Designing a minibinder for a Streptomyces sigma factor domain protein

The target is a Streptomyces protein containing an RNA polymerase sigma factor 70 region 4 type 2 domain. Its binding site is a largely helical surface where small glycines lie among leucines, aromatic rings and polar side chains.

Target sequence, possibly one domain of the full protein: MAIPATERWTAFRDEPPEGDVLNPHPRALPVTDARSRPMNQQSLLGLAGFVQLHRIHYLSYARARLLDETASQAAVDATISVVAGRWSELLRNARPAADAWQQLRAQIQAVSRDADGPDPAVGRLYCALPQDTADTALLRWRLSMTPEAIADLMGIDIPTVTASLLTARRQFSDTALRQLEHHASQQ

Starting minibinder, 64 residues: SSEEESKVREAIIELLKRVIFEIEEQLKKIDNDDGGSEDDEYEKAELKSNLYYIKRILERFQSS

Backbone model:
């Protein structure tokens, strides 16, 4: 049976990343790591593809949620570090994109307490809608992503994205949505 | 140089195609086995997910 790439898992663990990256050797040649598995090339390339596909969009999302470039870069880097340290585990649980998205939200929430707040249109969005719905609306209307790209990035199926967008459109006035879409002229 | 960049690009494309082929052969082997075990399903899921992202890298290197 084929397993669709968009199958979702909601099981996000709040564990810190594990790994030997904190122990760089001064010389380039040590074989002290437990990394002797031959299958790692496929997983390393898969992870590289995951990062190449998603990192720029993670950063755009973080920038829209935060008004701090340094904090945005840090949240995205921390997210990728957790994903890299747990790549095989995430793949076995089925939906690495969904798990990574939950990690990204946790990292952004951890830094957003500094009270800078997003611009007013984004703030209203998250006050009015559940977080998953607000994320979908932000990606669609502030960041101009297609529903297909949103589904891929958040690790959810396209019907779920479509339903969230309909919900957001019902709850927001046309003026509020235009303010969200009009982000380029505010900069 | 531009010639050196083109040679590196072609080498990466060839590597990606080779890894894709290997993963697809591994998936065929699992599908042809009568095992049907829970470990086979986890292995298939891991292979399919890595395959998906490796194909996305290849698409980027091949697009103009």
């Amino acid at each position: 049976m084929a397993i669709p790439a968009t199958e979702r898992w909601t099981a996000f663990r709040d564990e810190p990343p594990e790994g030997d990256v904190l122990n760089p050797h001064p010389r380039a040649l040590p074989v002290t790591d437990a990394r002797s598995r031959p299958m790692n090339q496929q997983s390393l390339l898969g992870l590289a593809g995951f990062v190449q596909l998603h990192r720029i969009h993670y950063l755009s999302y973080a920038r829209a949620r935060l008004l701090d470039e340094t904090a945005s870069q840090a949240a995205v880097d921390a997210t990728i570090s957790v994903v890299a340290g747990r790549w095989s585990e995430l793949l076995r649980n089925a939906r690495p994109a969904a798990d990574a998205w939950q990690q990204l939200r946790a990292q952004i929430q951890a830094v957003s307490r500094d009270a800078d707040g997003p611009d007013p249109a984004v703030g209203r969005l998250y006050c009015a809608l559940p977080q998953d719905t607000a994320d979908t609306a932000l990606l669609r209307w502030r960041l101009s992503m297609t529903p297909e790209a949103i589904a891929d990035l958040m690790g959810i199926d396209i019907p779920t994205v479509t339903a969230s967008l309909l919900t957001a459109r019902r709850q927001f006035s046309d003026t509020a949505l235009r303010q969200l879409e009009h982000h380029a002229s505010q900069q | 140089s531009s010639e050196e960049e083109s040679k590196v690009r072609e080498a990466i494309i060839e590597l990606l195609k080779r890894v894709i082929f290997e993963i697809e052969e591994q998936l065929k082997k699992i599908d042809n086995d009568d095992g049907g075990s829970e470990d086979d399903e986890y292995e298939k899921a891991e292979l399919k997910s890595n395959l998906y992202y490796i194909k996305r890298i290849l698409e980027r290197f091949q697009s103009s």

The binder's first helix rests against target Gln42 and Leu45, while its second crosses target Gly46 and Gly49 and reaches Trp87 and Leu91. All structures and binding outcomes here are computed predictions, with no experiment behind them. Each mutant is made from the working design, the best so far, which is initially the starting sequence.

Does the K48L/N50K mutant show enhanced predicted affinity over the working design?

Result: No, greatly diminished. In the binder's second helix, Asn50 hydrogen-bonds to target Ser43 and Trp87 and sits against Gly46. Lysine loses these contacts and lies along target Gln42, Ser43 and Leu91, suggesting a poor match for this polar spot. Binder position 48 has no steady contact either way, though its mutation may also contribute.

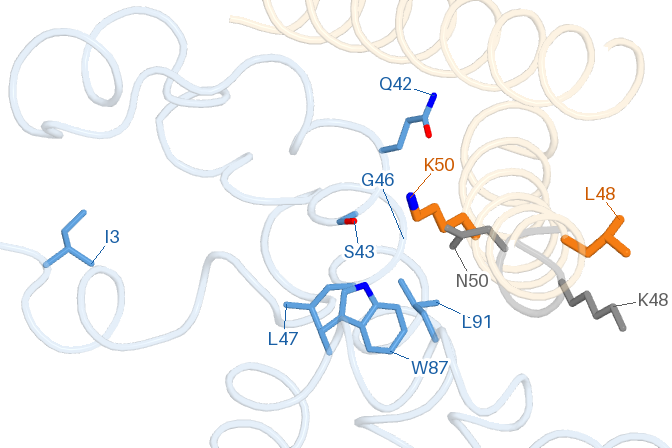
N50K and K48L near target Ser43, Trp87 and Leu91, with old side chains gray, new ones orange and target residues blue. Dashes in these pictures mark polar contacts in a single prediction; the description keeps to bonds found in a majority of the models.

Does the I23L/E41I mutant retain, exceed or fall short of the working design's predicted binding?

Result: It falls far short. Leucine at first-helix position 23 touches target Gln42 as isoleucine does, and binder position 41 stays out of steady contact. The binder shifts, and its Glu46 gains a salt bridge to target Arg37. These contacts do not explain the loss.

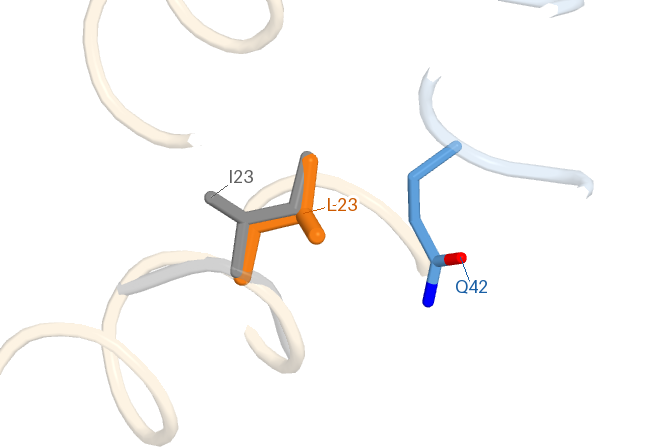
I23L beside target Gln42, with the old binder overlaid on the new pose.

Is predicted binding diminished in the Y53I/R60H mutant?

Result: Yes, sharply. Binder Tyr53, in the second helix, covers target Gly46, Gly49, Phe50, Leu53 and Trp87, whereas binder Arg60 only grazes the target. The mutant cannot be placed reliably. Glycines leave room for a broad ring that isoleucine probably cannot replace, although the two mutations are not tested separately.

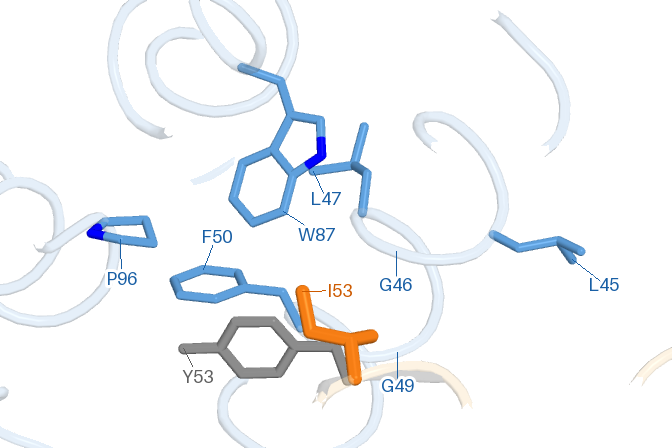
Y53I overlaid on the earlier pose, near target Gly46, Gly49, Phe50 and Trp87.

Does V19I/E41L enhance modelled affinity over the working design?

Result: No, it diminishes it. First-helix Val19 contacts target Gln42 and Leu45; the larger isoleucine meets Gln41 and Leu45. The pose moves, breaking binder Gln26's hydrogen bond to target Gln42 and binder Ile54's contact with target Gly46. Extra bulk may be responsible, but so may replacing binder Glu41 with a hydrophobic residue, even without steady target contact.

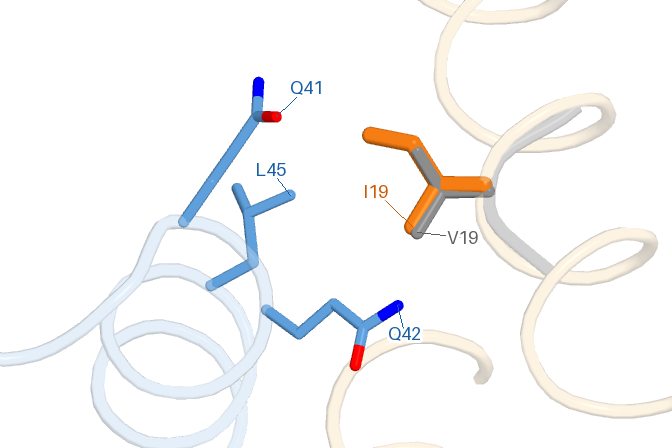
V19I with target Gln41, Gln42 and Leu45, the old binder overlaid on the new pose.

Is I23H/Q26I expected to retain, exceed or fall short of the working design's binding?

Result: It falls short by a wide margin. In the first helix, His23 still touches target Gln42, but Ile26 cannot make glutamine's hydrogen bond to it. As the binder shifts, its Asn50 trades bonds to target Ser43 and Trp87 for the backbone of Gln42 and Gly46. The harm may therefore extend to the second helix.

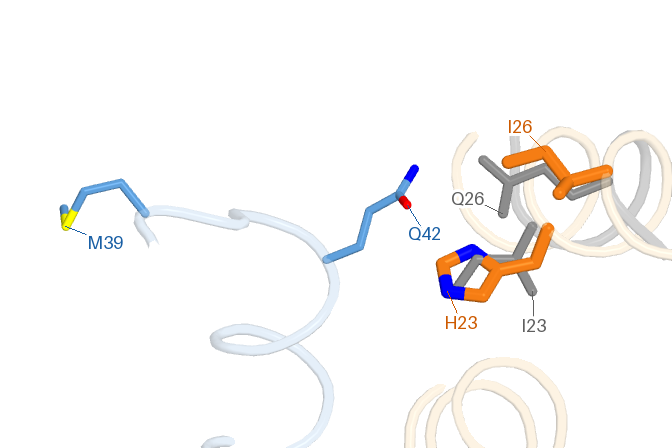
I23H and Q26I near target Met39 and Gln42.

Is computed binding diminished in the Y42Q/I54E mutant?

Result: Yes, severely, and no dependable pose emerges. Binder Tyr42 only brushes target Arg92, but Ile54, further along the second helix, nestles against target Leu45 and Gly46. Putting a charge on that nonpolar patch is the likelier cause.

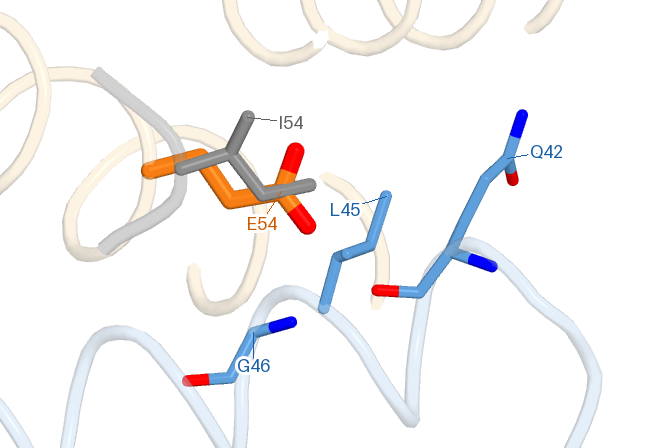
I54E beside target Gln42, Leu45 and Gly46.

Does the E22D/I54L mutant show enhanced predicted affinity?

Result: No, much diminished, with its placement uncertain. First-helix Glu22 hardly reaches target Gln42, so suspicion falls on binder position 54. Leucine is hydrophobic like isoleucine but branches differently, suggesting that shape also matters against target Leu45 and Gly46.

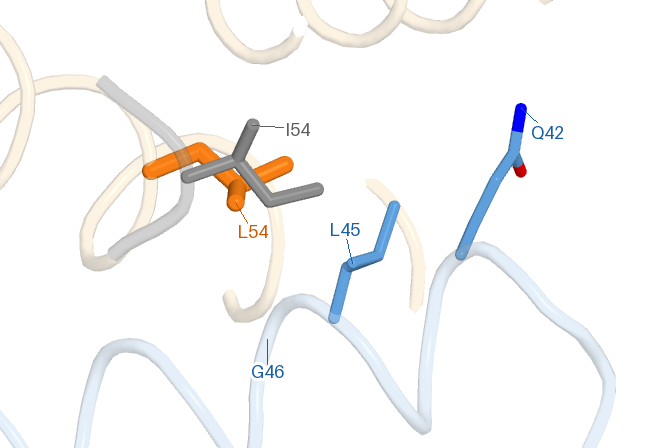
I54L beside target Gln42, Leu45 and Gly46.

Does N50W/I54K retain, exceed or fall short of the working design's modelled binding?

Result: It falls far short and has no reliable pose. A bulky ring replaces the binder amide that bonds to target Ser43 and Trp87, while a charge replaces the hydrophobic contact with target Leu45. Either could be enough.

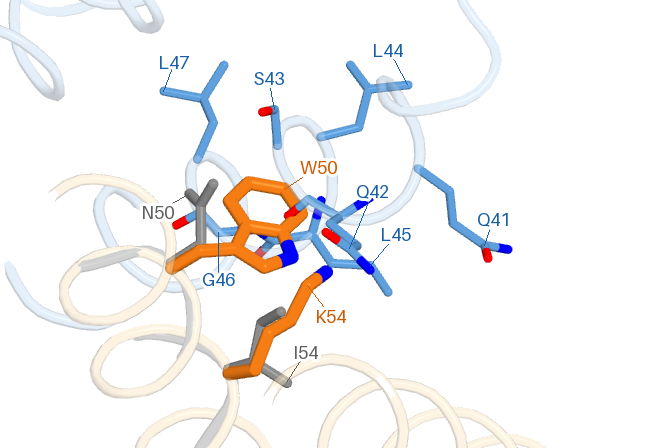
N50W and I54K overlaid on the earlier pose, along target Gln41 to Leu47.

Is predicted binding diminished in the Y42G/E43D mutant?

Result: No; it is enhanced, and both mutations enter the working design. Second-helix Glu43 has no steady partner, but the shorter aspartate forms a salt bridge with target Arg92. Binder Gly42, like tyrosine, only skims that arginine. Binder Ala45 now contacts it too, and binder Glu46 gains packing and a hydrogen bond with target Ser88. The repositioned charge, the removal of the ring, or both may let this stretch settle closer.

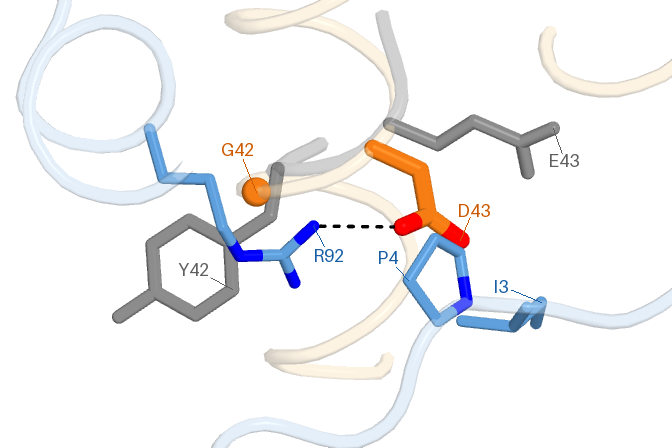
E43D and Y42G near target Ile3, Pro4 and Arg92.

Does S49Y/R56K enhance computed affinity over the working design?

Result: Yes, and both mutations are carried forward. Second-helix Ser49 touches only target Leu91; tyrosine also reaches the loop residues Ala94 and Pro96 and hydrogen-bonds to the Ala94 backbone. Binder Lys56 gives up arginine's salt bridge to target Asp152 and most of its contact with Leu53. The pose shifts, and binder Ala45 loosens from target Arg92. The ring's wider reach plausibly outweighs these losses.

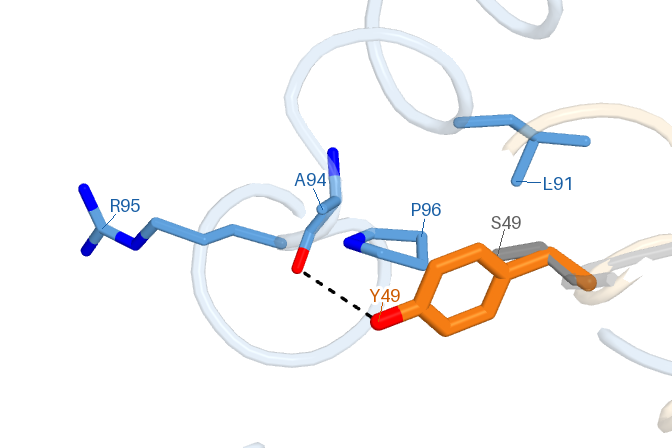
S49Y with target Leu91, Ala94, Arg95 and Pro96.

Does E46N/I57E retain, exceed or fall short of the working design's predicted binding?

Result: It falls far below. Second-helix Glu46 hydrogen-bonds to target Ser88, lies against Leu91 and pairs with Arg92; the shorter, neutral asparagine holds none of them. Further along, Ile57 covers target Ala48 and Gly49, whereas glutamate merely grazes Gln41 in a shifted pose. Both losses probably matter.

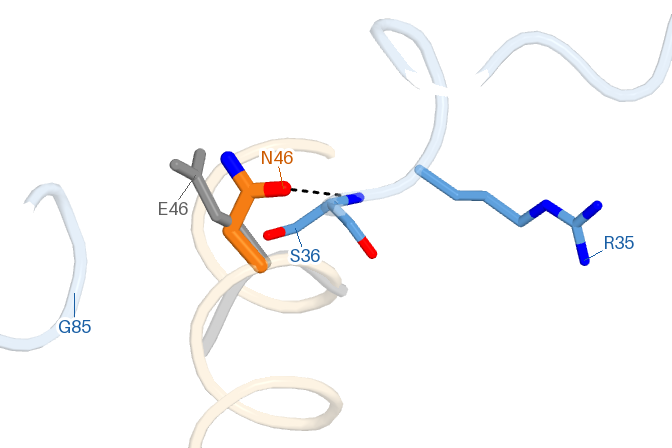
E46N near target Arg35, Ser36 and Gly85, with the old binder overlaid on the new pose.

Is modelled binding diminished in the A45R/R60W mutant?

Result: No, it is about the same, and the working design stands. Second-helix Arg45 reaches beyond alanine, contacting target Arg92 and Ala94 and bonding to the Arg92 backbone. However, binder Trp60 lacks the hydrogen bond that Arg60 now makes to the target Gln52 backbone, and binder Tyr49 and Asn50 lose some packing. Gains and losses may cancel.

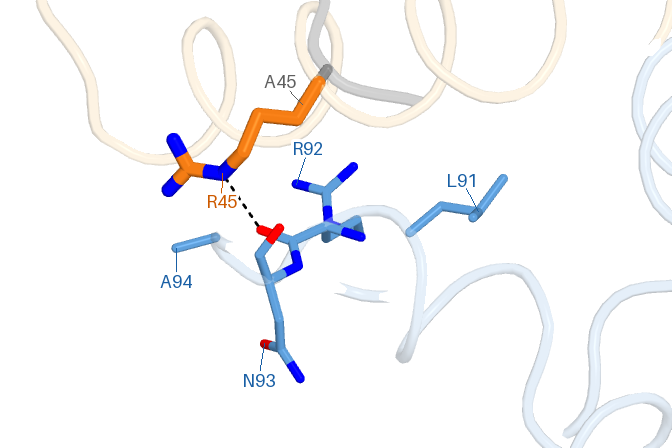
A45R beside target Leu91, Arg92, Asn93 and Ala94.

Does the E46R/I54F mutant show enhanced predicted affinity?

Result: No, greatly diminished, with no trustworthy pose. Reversing the charge at binder position 46 likely repels target Arg92, while phenylalanine may be too large to fit against target Leu45 and Gly46.

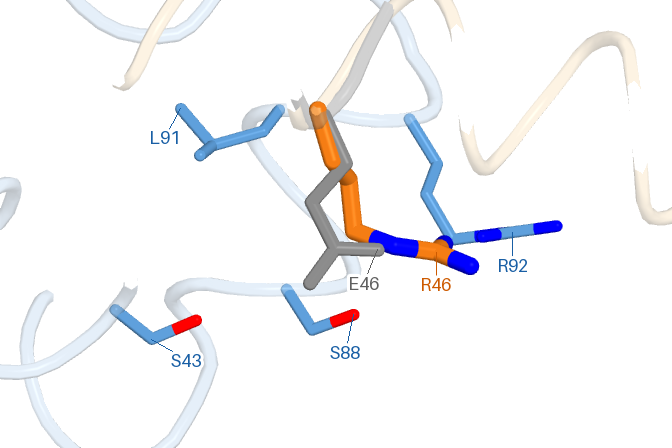
E46R overlaid on the earlier pose, near target Ser88, Leu91 and Arg92.

Does I23N/N50A retain, exceed or fall short of the working design's computed binding?

Result: It falls far short. Binder Asn23 adds a hydrogen bond to target Gln42, but binder Val19 and Gln26 lose their hold on that residue. Binder Ala50 cannot bond to target Ser43 or Trp87. New contacts, including a bond from binder Glu46 to target Ser43, apparently fail to compensate.

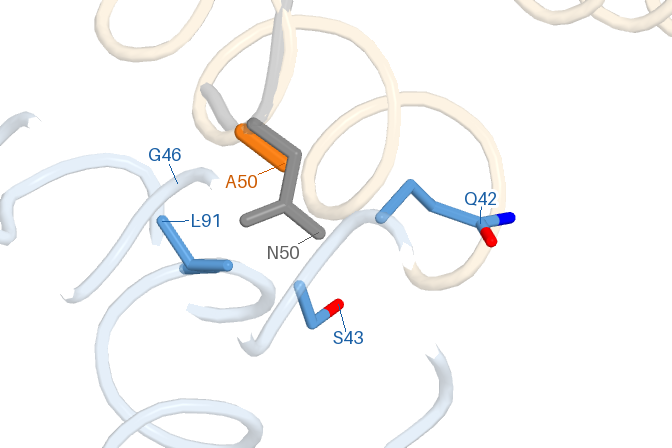
N50A near target Gln42, Ser43, Gly46 and Leu91, with the old binder overlaid on the new pose.

Is predicted binding diminished in the N50Q/I57L mutant?

Result: No, it is comparable, and neither mutation is kept. Binder Gln50 preserves the hydrogen bond to target Ser43, though not to Trp87. Binder Leu57 still covers target Ala48 and Gly49 and adds Gln52, while binder Gln26 and Ile54 lose contacts with target Gln42. Keeping an amide and a hydrophobic side chain in their respective places seems sufficient here.

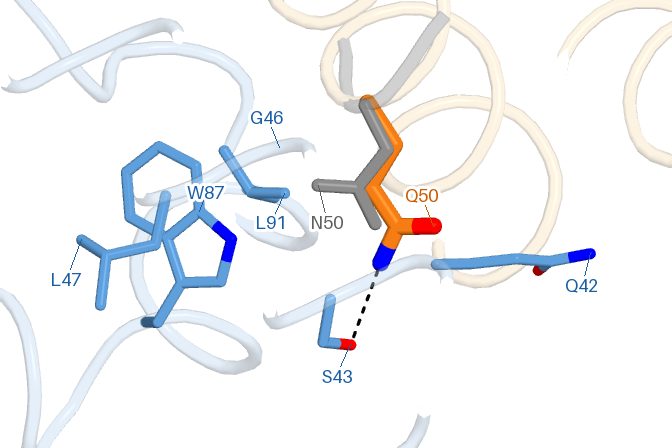
N50Q among target Gln42, Ser43, Trp87 and Leu91.

Does L15W/D39E enhance expected affinity over the working design?

Result: No, it is comparable, so the working design is unchanged. First-helix Leu15 scarcely meets the target, whereas tryptophan rests on its Gln41 and Leu45. Binder Glu39 keeps a backbone hydrogen bond to target Arg92 and adds a salt bridge. The pose shifts, however, and binder Val19 and Gln26 lose contacts around target Gln42, perhaps offsetting the gains.

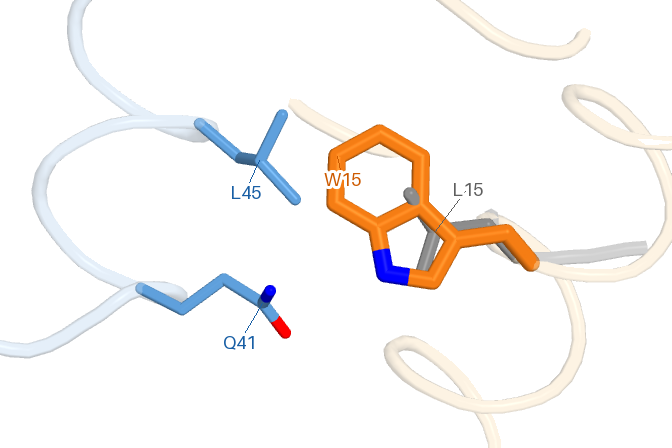
L15W with target Gln41 and Leu45, the old binder overlaid on the new pose.

Does I23Q/I54V retain, exceed or fall short of the working design's predicted binding?

Result: It falls short. Binder Gln23 still touches target Gln42. Binder Val54 keeps target Leu45 but no longer reaches Gln42 or Gly46, and binder Val19 loses target Gln41. Valine branches as isoleucine does but probably underfills the space.

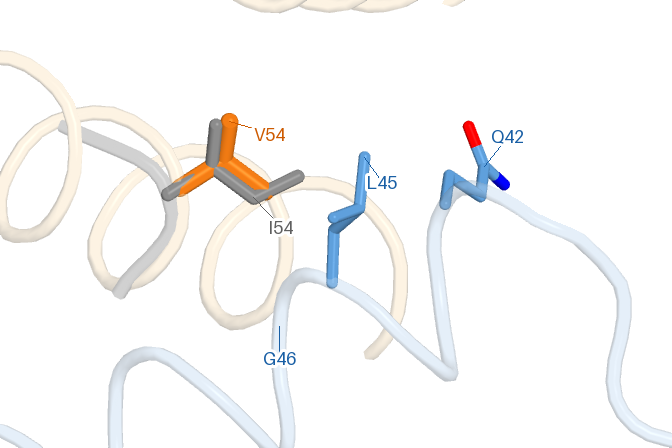
I54V near target Gln42, Leu45 and Gly46, with the old binder overlaid on the new pose.

The best design overall carries Y42G, E43D, S49Y and R56K. Its interface is modelled with confidence, and it is predicted to bind better than the start.

Final sequence: SSEEESKVREAIIELLKRVIFEIEEQLKKIDNDDGGSEDDEGDKAELKYNLYYIKKILERFQSS

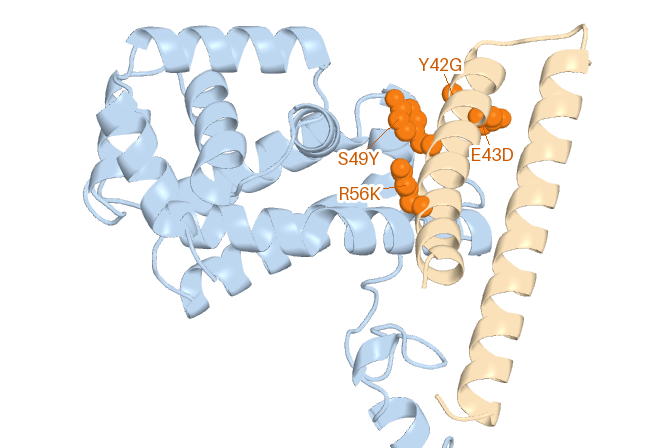
The final complex, with the target pale blue, the binder pale orange and the side chains changed from the start as orange spheres.

Because the mutations come in pairs, preferences at single positions remain inferences. At the centre, the predictions favor binder Tyr53 over target Gly46 and Gly49, isoleucine at 54 against target Leu45, and isoleucine or leucine at 57. They favor an amide at binder position 50 to bond with target Ser43, supported by first-helix Leu16, Val19 and Ile23 around target Gln42 and Leu45. At the edge, they favor binder Asp43 and Glu46 facing target Arg92, with Gly42 alongside, and Tyr49 reaching the target's Ala94 loop.

The predictions argue against charges at binder positions 50, 54 and 57, a very small or bulky residue at 50, any of the tested reshapings of Ile54, and removal of the acid at 46 or the ring at 53. An added contact offers little predicted benefit when existing ones are lost with it.